A phenylalanine in a loop stands out at the binding site of this DUF1905 domain-containing protein from Sphingomonadales. The site also takes in strands bearing aromatic and aliphatic side chains, and a loop where an aspartate and an arginine sit side by side.

Target sequence: MTDMVEATVPLTCWRGDRGTYHLVVITGETADAIAMHARLHRLEYGRQRGFGSVKVIARIGETQWKTSVFPQNKSAPSSSEAVGPQEREWVLLVSKKVMRAEDLAEGDEVRLELELI

Starting nanobody (VHH) sequence: EVQLVESGGRLVRTGGSLRLSCAASGSTDSITNVGWFRQAPGKEREVVALIDLVFSPTWHADFVKGRFTISRDNAKNTVYLQMNSLKPEDTAVYYCAALVLEEGEEYWGQGTQVTVSS

All structures and binding effects here are computed predictions, not measurements. Residues are numbered sequentially along each chain, not by an antibody scheme, and every swap is in the binder.

In the starting model, that phenylalanine, target F51, is surrounded by binder N33, F37, L50, A97, L99 and E106. The CDR1 backbone hydrogen bonds to target R18, while CDR2 lies against the strands. Each variant is made from, and compared with, the best design so far, called the current lead.

## Variant 1: L53V + L101I

L53 in CDR2 rests against target R18. L101 in CDR3 touches target L93 and S95 and makes a backbone hydrogen bond to T67. Predicted binding is much weaker with these swaps, and the starting design stays. No reliable pose emerges, so contacts cannot explain the loss. Both new side chains branch next to the backbone, which may strain the loops.

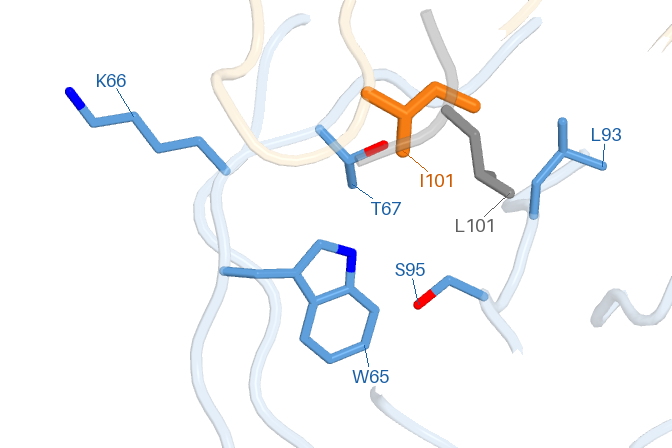
L101I is shown near target T67, L93 and S95, with the old side chain gray, the new one orange and target residues blue. Dashes in these pictures mark polar contacts in a single prediction; some don't hold up in repeat predictions, and the text doesn't count them.

## Variant 2: N33H + P57T

N33 in CDR1 lies against target F51 and F70, while P57 in CDR2 has no lasting contact. The modelled interaction gets stronger, and this becomes the current lead.

H33 touches the same phenylalanines, and T57 still has no steady partner. Binder F55 gains contact with target F70, and binder S56 and E103 hydrogen bond to target D17 and K66, respectively, although some CDR3 contacts disappear. A histidine ring may suit its aromatic neighbors, or removing proline may relax CDR2; the effects cannot be separated.

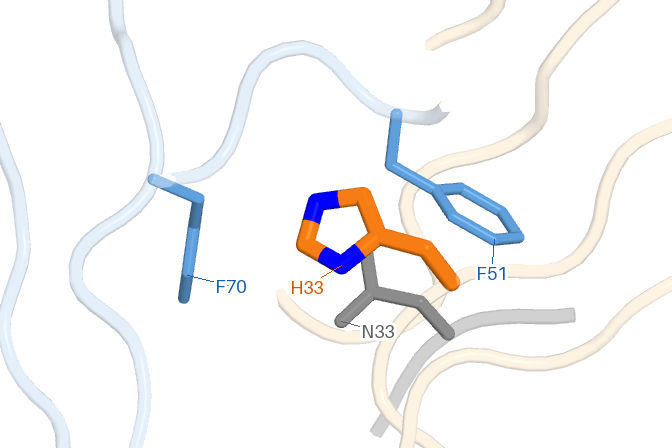
N33H is shown beside target F51 and F70.

## Variant 3: L53E + A97L

L53 contacts target R18, and A97, at the base of CDR3, contacts target F51. The pair is strongly disfavored by the calculation and is dropped. The binder adopts a different pose in which neither new residue holds a contact. Leucine may be too large for the space beside F51, though the added charge could also contribute.

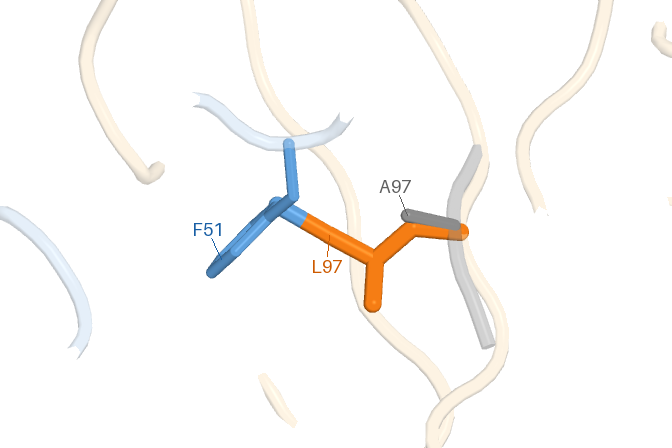
A97L is shown near target F51, with the old binder laid onto the new pose.

## Variant 4: F55Y + A97Y

F55 in CDR2 nestles among target W14, L23, F70, Q72 and V91, and A97 meets target F51. These swaps are predicted to destabilize the complex greatly. The binder can no longer be placed with confidence. A hydroxyl in a mostly nonpolar patch and a bulky ring in alanine's place are both plausible causes.

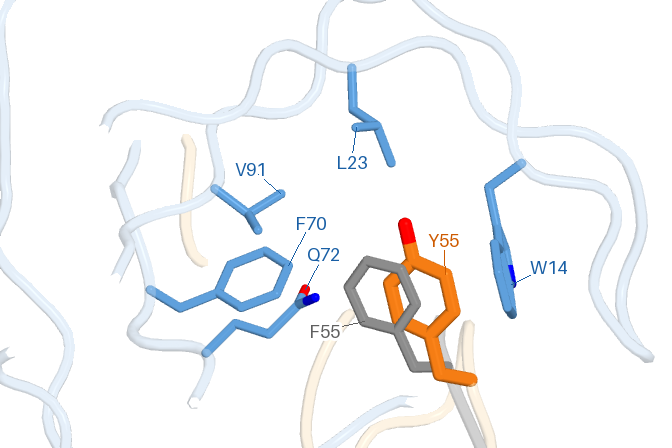
F55Y is laid onto the earlier pose among target W14, L23, F70, Q72 and V91.

## Variant 5: T58Y + L101F

T58 in CDR2 has no steady partner, while L101 touches target L93 and bonds through its backbone to T67. Predicted binding is stronger, and both swaps enter the current lead.

F101 keeps those contacts and also reaches target S95. Y58 pairs its backbone with those of target S80 and A82, and binder G104 and E106 gain contacts around target R49 and G50. The larger ring at 101 may cover the surface better, but the new backbone pairing could matter too.

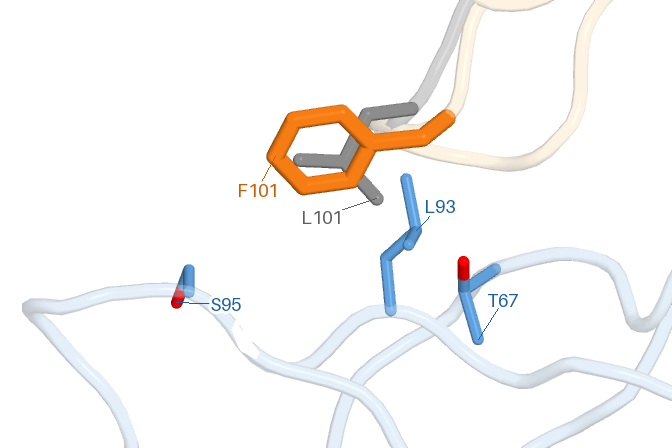
L101F is shown with target T67, L93 and S95.

## Variant 6: H33F + E106Q

H33 sits against target F51 and F70. E106 in CDR3 touches target R49 and F51, forms a salt bridge with R49, and hydrogen bonds to the backbone of G50 and F51. The modelled interaction gets weaker, so the current lead stands.

F33 keeps both aromatic partners, but Q106 retains only the packing against F51. Losing a carboxylate suited to both arginine and backbone amides is a likely cost, though it is not tested alone.

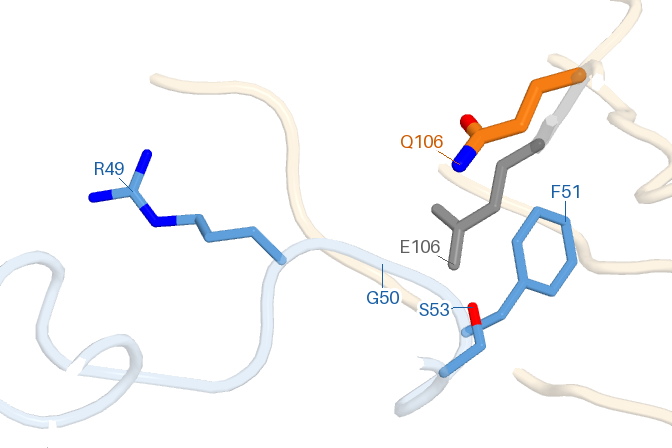
E106Q is shown with target R49, G50, F51 and S53.

## Variant 7: V54L + E106A

V54 in CDR2 touches target Y21, F70 and L93 and makes a backbone hydrogen bond to W14. E106 holds the target loop from R49 to F51. This variant is disfavored by the calculation.

L54 keeps target Y21 and L93 but loses the bond to W14, and A106 only grazes F51. The longer leucine may displace CDR2, while alanine cannot replace glutamate's polar contacts.

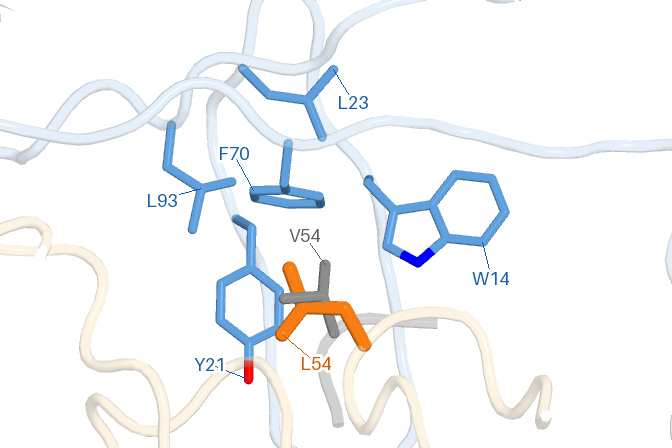
V54L is shown among target W14, Y21, L23, F70 and L93.

## Variant 8: G35M + S56K

G35 in CDR1 just brushes target F51, and S56 in CDR2 hydrogen bonds to target D17. Predicted binding is far weaker, with no trustworthy pose to inspect. Methionine may not fit where glycine does, and lysine, despite a charge complementary to D17, may be too long to replace serine.

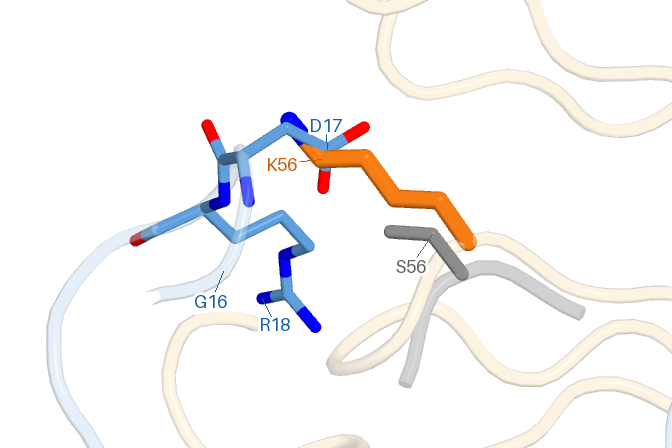
S56K is laid onto the earlier pose beside target G16, D17 and R18.

## Variant 9: V54S + E105Y

V54 lies on the patch formed by target Y21, F70 and L93, and E105 in CDR3 forms a salt bridge with target K55. The calculation heavily disfavors the pair. The pose is too uncertain to supply a reason, but giving up both a nonpolar side chain and a charge pair could account for the result.

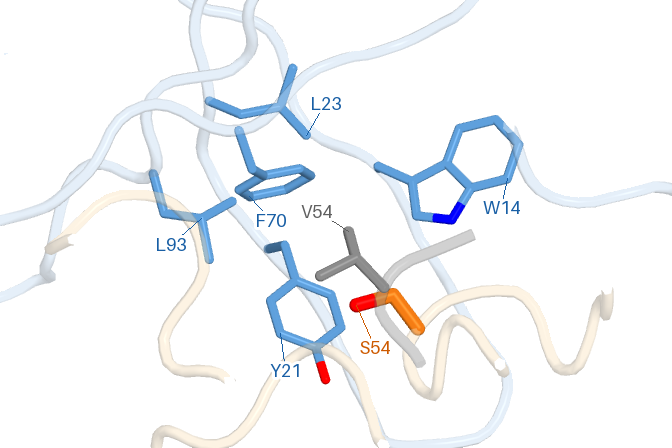
V54S is laid onto the earlier pose near target W14, Y21, F70 and L93.

## Variant 10: Y58R + G104D

Both old residues make backbone hydrogen bonds, Y58 to target S80 and A82, and G104 in CDR3 to target R49 and S68. The swaps are predicted to destabilize the complex.

R58 finds no lasting partner. D104 forms a salt bridge with target K55, hydrogen bonds to S68 and touches K66 and T67. However, binder E105 loses its own bridge to K55, and binder E103 its backbone bond to K66. The new contacts may therefore merely displace existing ones.

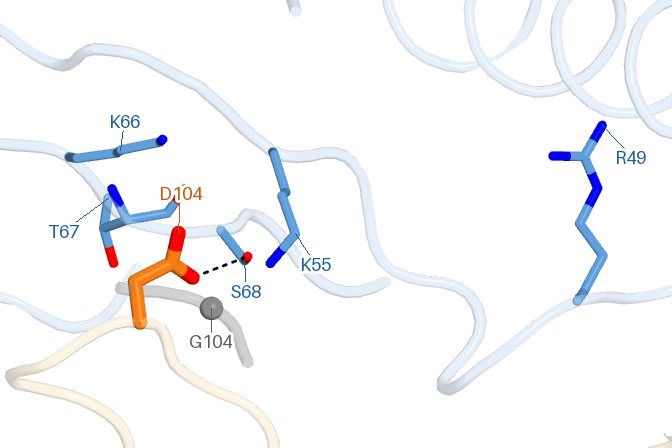
G104D is shown with target R49, K55, K66, T67 and S68.

## Variant 11: L53E + T57R

L53 leans on target R18, and T57 now touches target S80, E81 and A82. Predicted binding is essentially unchanged, and the current lead is kept.

E53 still rests against R18, while R57 hydrogen bonds to target Q72 and touches P77. Binder S56 gains a bond to the backbone of target D17, but binder I31 loses its bond to R18, so gains and losses may cancel. Glutamate's tolerance here points toward A97L as the problem in variant 3, although the backgrounds differ.

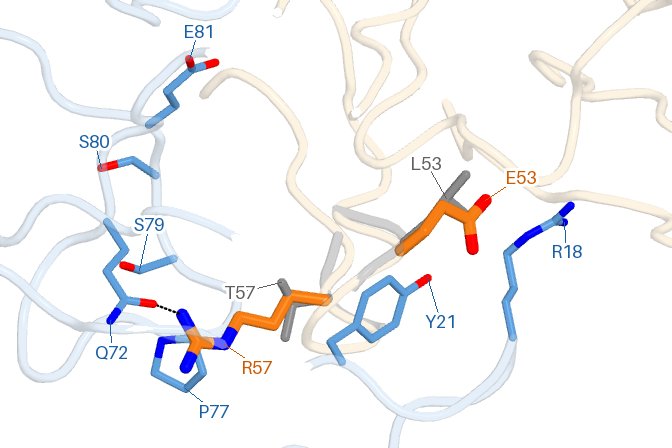
T57R and L53E are shown with target R18, Q72, P77, S80 and E81.

## Variant 12: D29N + D52A

D29 in CDR1 makes a backbone hydrogen bond to target R18, while D52 in CDR2 only skims target F70 and A82. The modelled interaction weakens. N29 makes only faint contact with R18, and A52 has no steady partner. Removing negative charge may lessen attraction to the arginine, or the aspartates may help shape their loops.

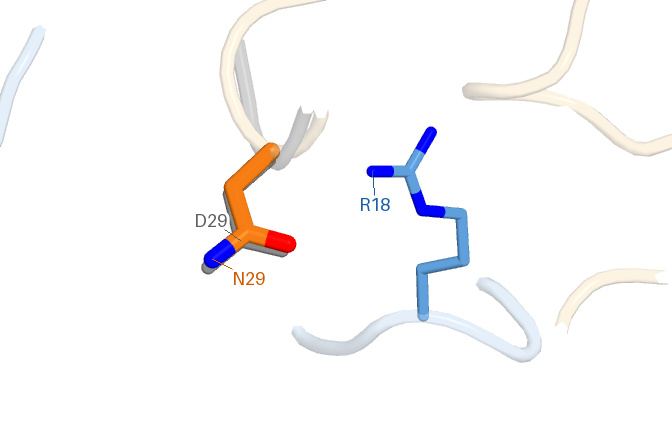
D29N is shown beside target R18.

## Variant 13: T57K + Y58T

T57 and Y58 both engage the target stretch from S80 to A82. The calculation shows no real preference, and neither swap is kept. K57 lightly touches target Q72 and K74, T58 grazes target S78, and some CDR3 contacts lapse. Because this costs so little, the backbone pairing at 58 appears dispensable.

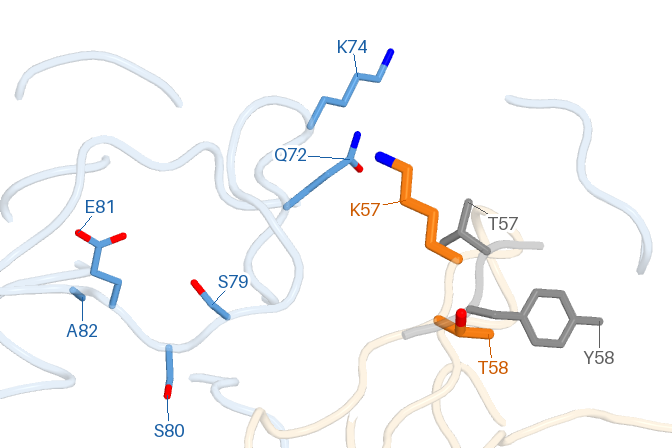
T57K and Y58T are shown with target Q72, K74 and S79 through A82.

## Variant 14: Y58T + L99W

Y58 pairs with the backbone of target S80 and A82, and L99 in CDR3 touches target F51 and S53. Together the swaps are predicted to stabilize the complex, and the variant becomes the current lead.

The pose shifts, with W99 spanning target F51, T67, S68 and F70 and T58 making no steady contact. Binder T32 and N74 now meet target L93 and R18, respectively, while CDR3 loses backbone bonds to target K66 and T67. The broad indole plausibly links the F51 loop to the neighboring strand, although L99W is not tested alone.

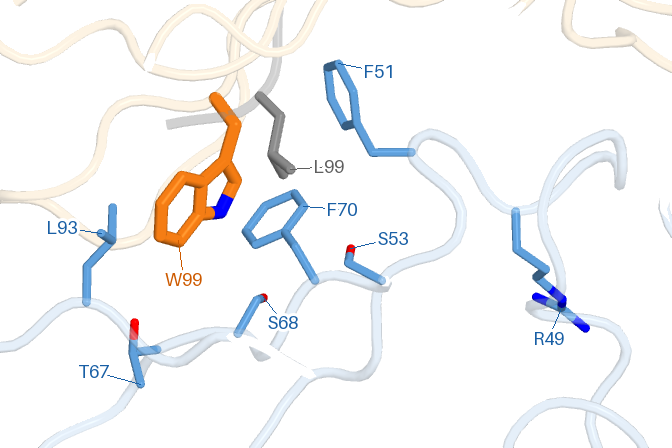
L99W is shown among target F51, S53, T67, S68 and F70.

## Variant 15: F55L + S56H

F55 contacts target W14, L23, Q72 and V91, and S56 bonds to target D17. Predicted binding is weaker. H56 preserves the hydrogen bond and adds contact with target G16, but L55 no longer reaches L23 or V91. Leucine probably fills this patch less completely, though histidine may share responsibility.

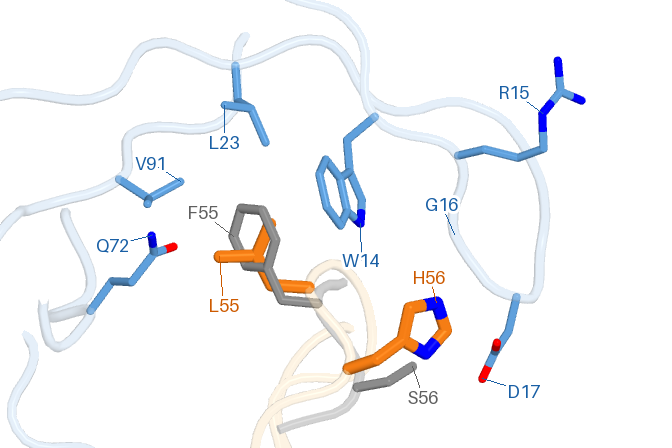
F55L and S56H are shown with target W14, G16, D17, L23, Q72 and V91.

## Variant 16: G35L + W59Y

G35 lies at the edge of contact with target F51, and W59 in CDR2 has no steady partner. The modelled interaction gets much weaker.

L35 only brushes target G50 and F51, as Y59 does target N73. Meanwhile, binder H33 loses F51 and binder F37 loses G50. As with methionine in variant 8, bulk at 35 may crowd out the target loop.

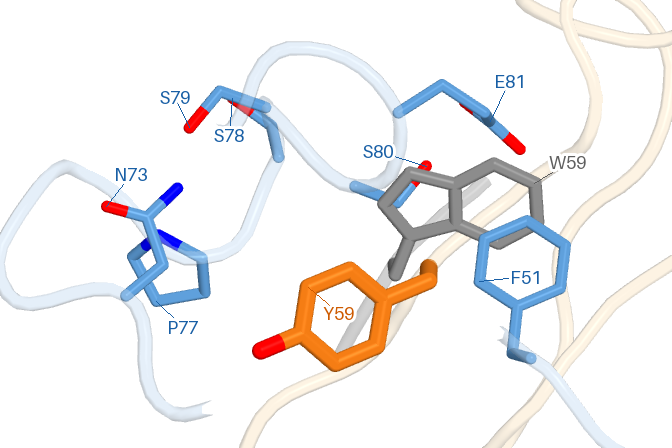
W59Y is shown with target F51, N73 and P77 through E81.

## Variant 17: S56N + F101R

S56 bonds to target D17, and F101 covers target L93, V94 and S95. The pair is strongly disfavored by the calculation. N56 scarcely reaches D17, and R101 keeps only L93. The lost hydrogen bond and a charge placed on a largely nonpolar surface may both contribute.

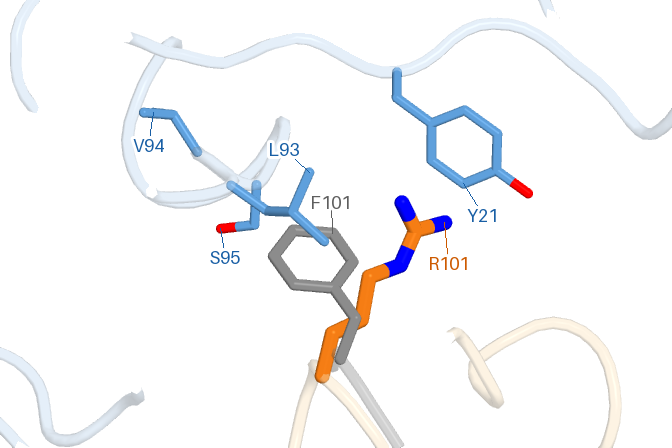
F101R is shown with target Y21, L93, V94 and S95.

## What the target wants

The best design is variant 14, which carries N33H + P57T + L99W + L101F, with position 58 back at its original threonine. Its predicted binding is far stronger than that of the start, and its interface is modelled with confidence.

Final sequence: EVQLVESGGRLVRTGGSLRLSCAASGSTDSITHVGWFRQAPGKEREVVALIDLVFSTTWHADFVKGRFTISRDNAKNTVYLQMNSLKPEDTAVYYCAAWVFEEGEEYWGQGTQVTVSS

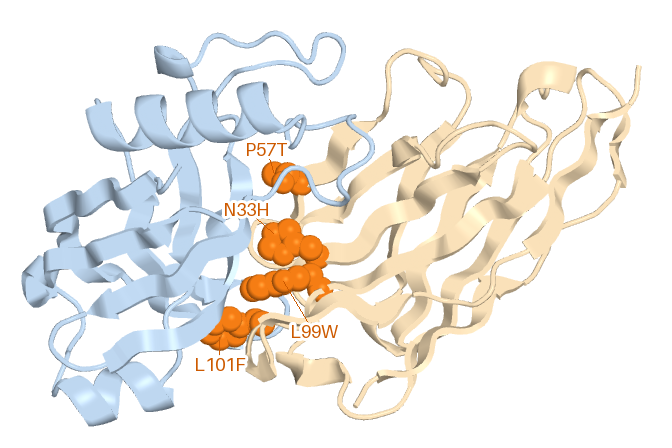
The whole final complex is shown with the target pale blue, the binder pale orange and side chains that differ from the start as orange spheres.

The predictions favor a binder that surrounds target F51 and lays rings across the nearby strands. Histidine at 33 and tryptophan at 99 meet target F51 and F70. Phenylalanine at 55 covers target W14, L23 and V91, valine at 54 meets target Y21, and phenylalanine at 101 covers target L93 through S95.

Around this core, they favor serine at 56 for target D17, a CDR1 backbone able to bond to target R18, and retention of the acidic residues at 29, 52, 105 and 106. Binder positions 57 and 58 appear more permissive.

Since the swaps come in pairs, these assignments remain inferences. The predictions argue most consistently against enlarging binder G35 or A97, whose small size seems to leave room for target F51, and against adding polarity or charge at binder positions 54, 55 and 101.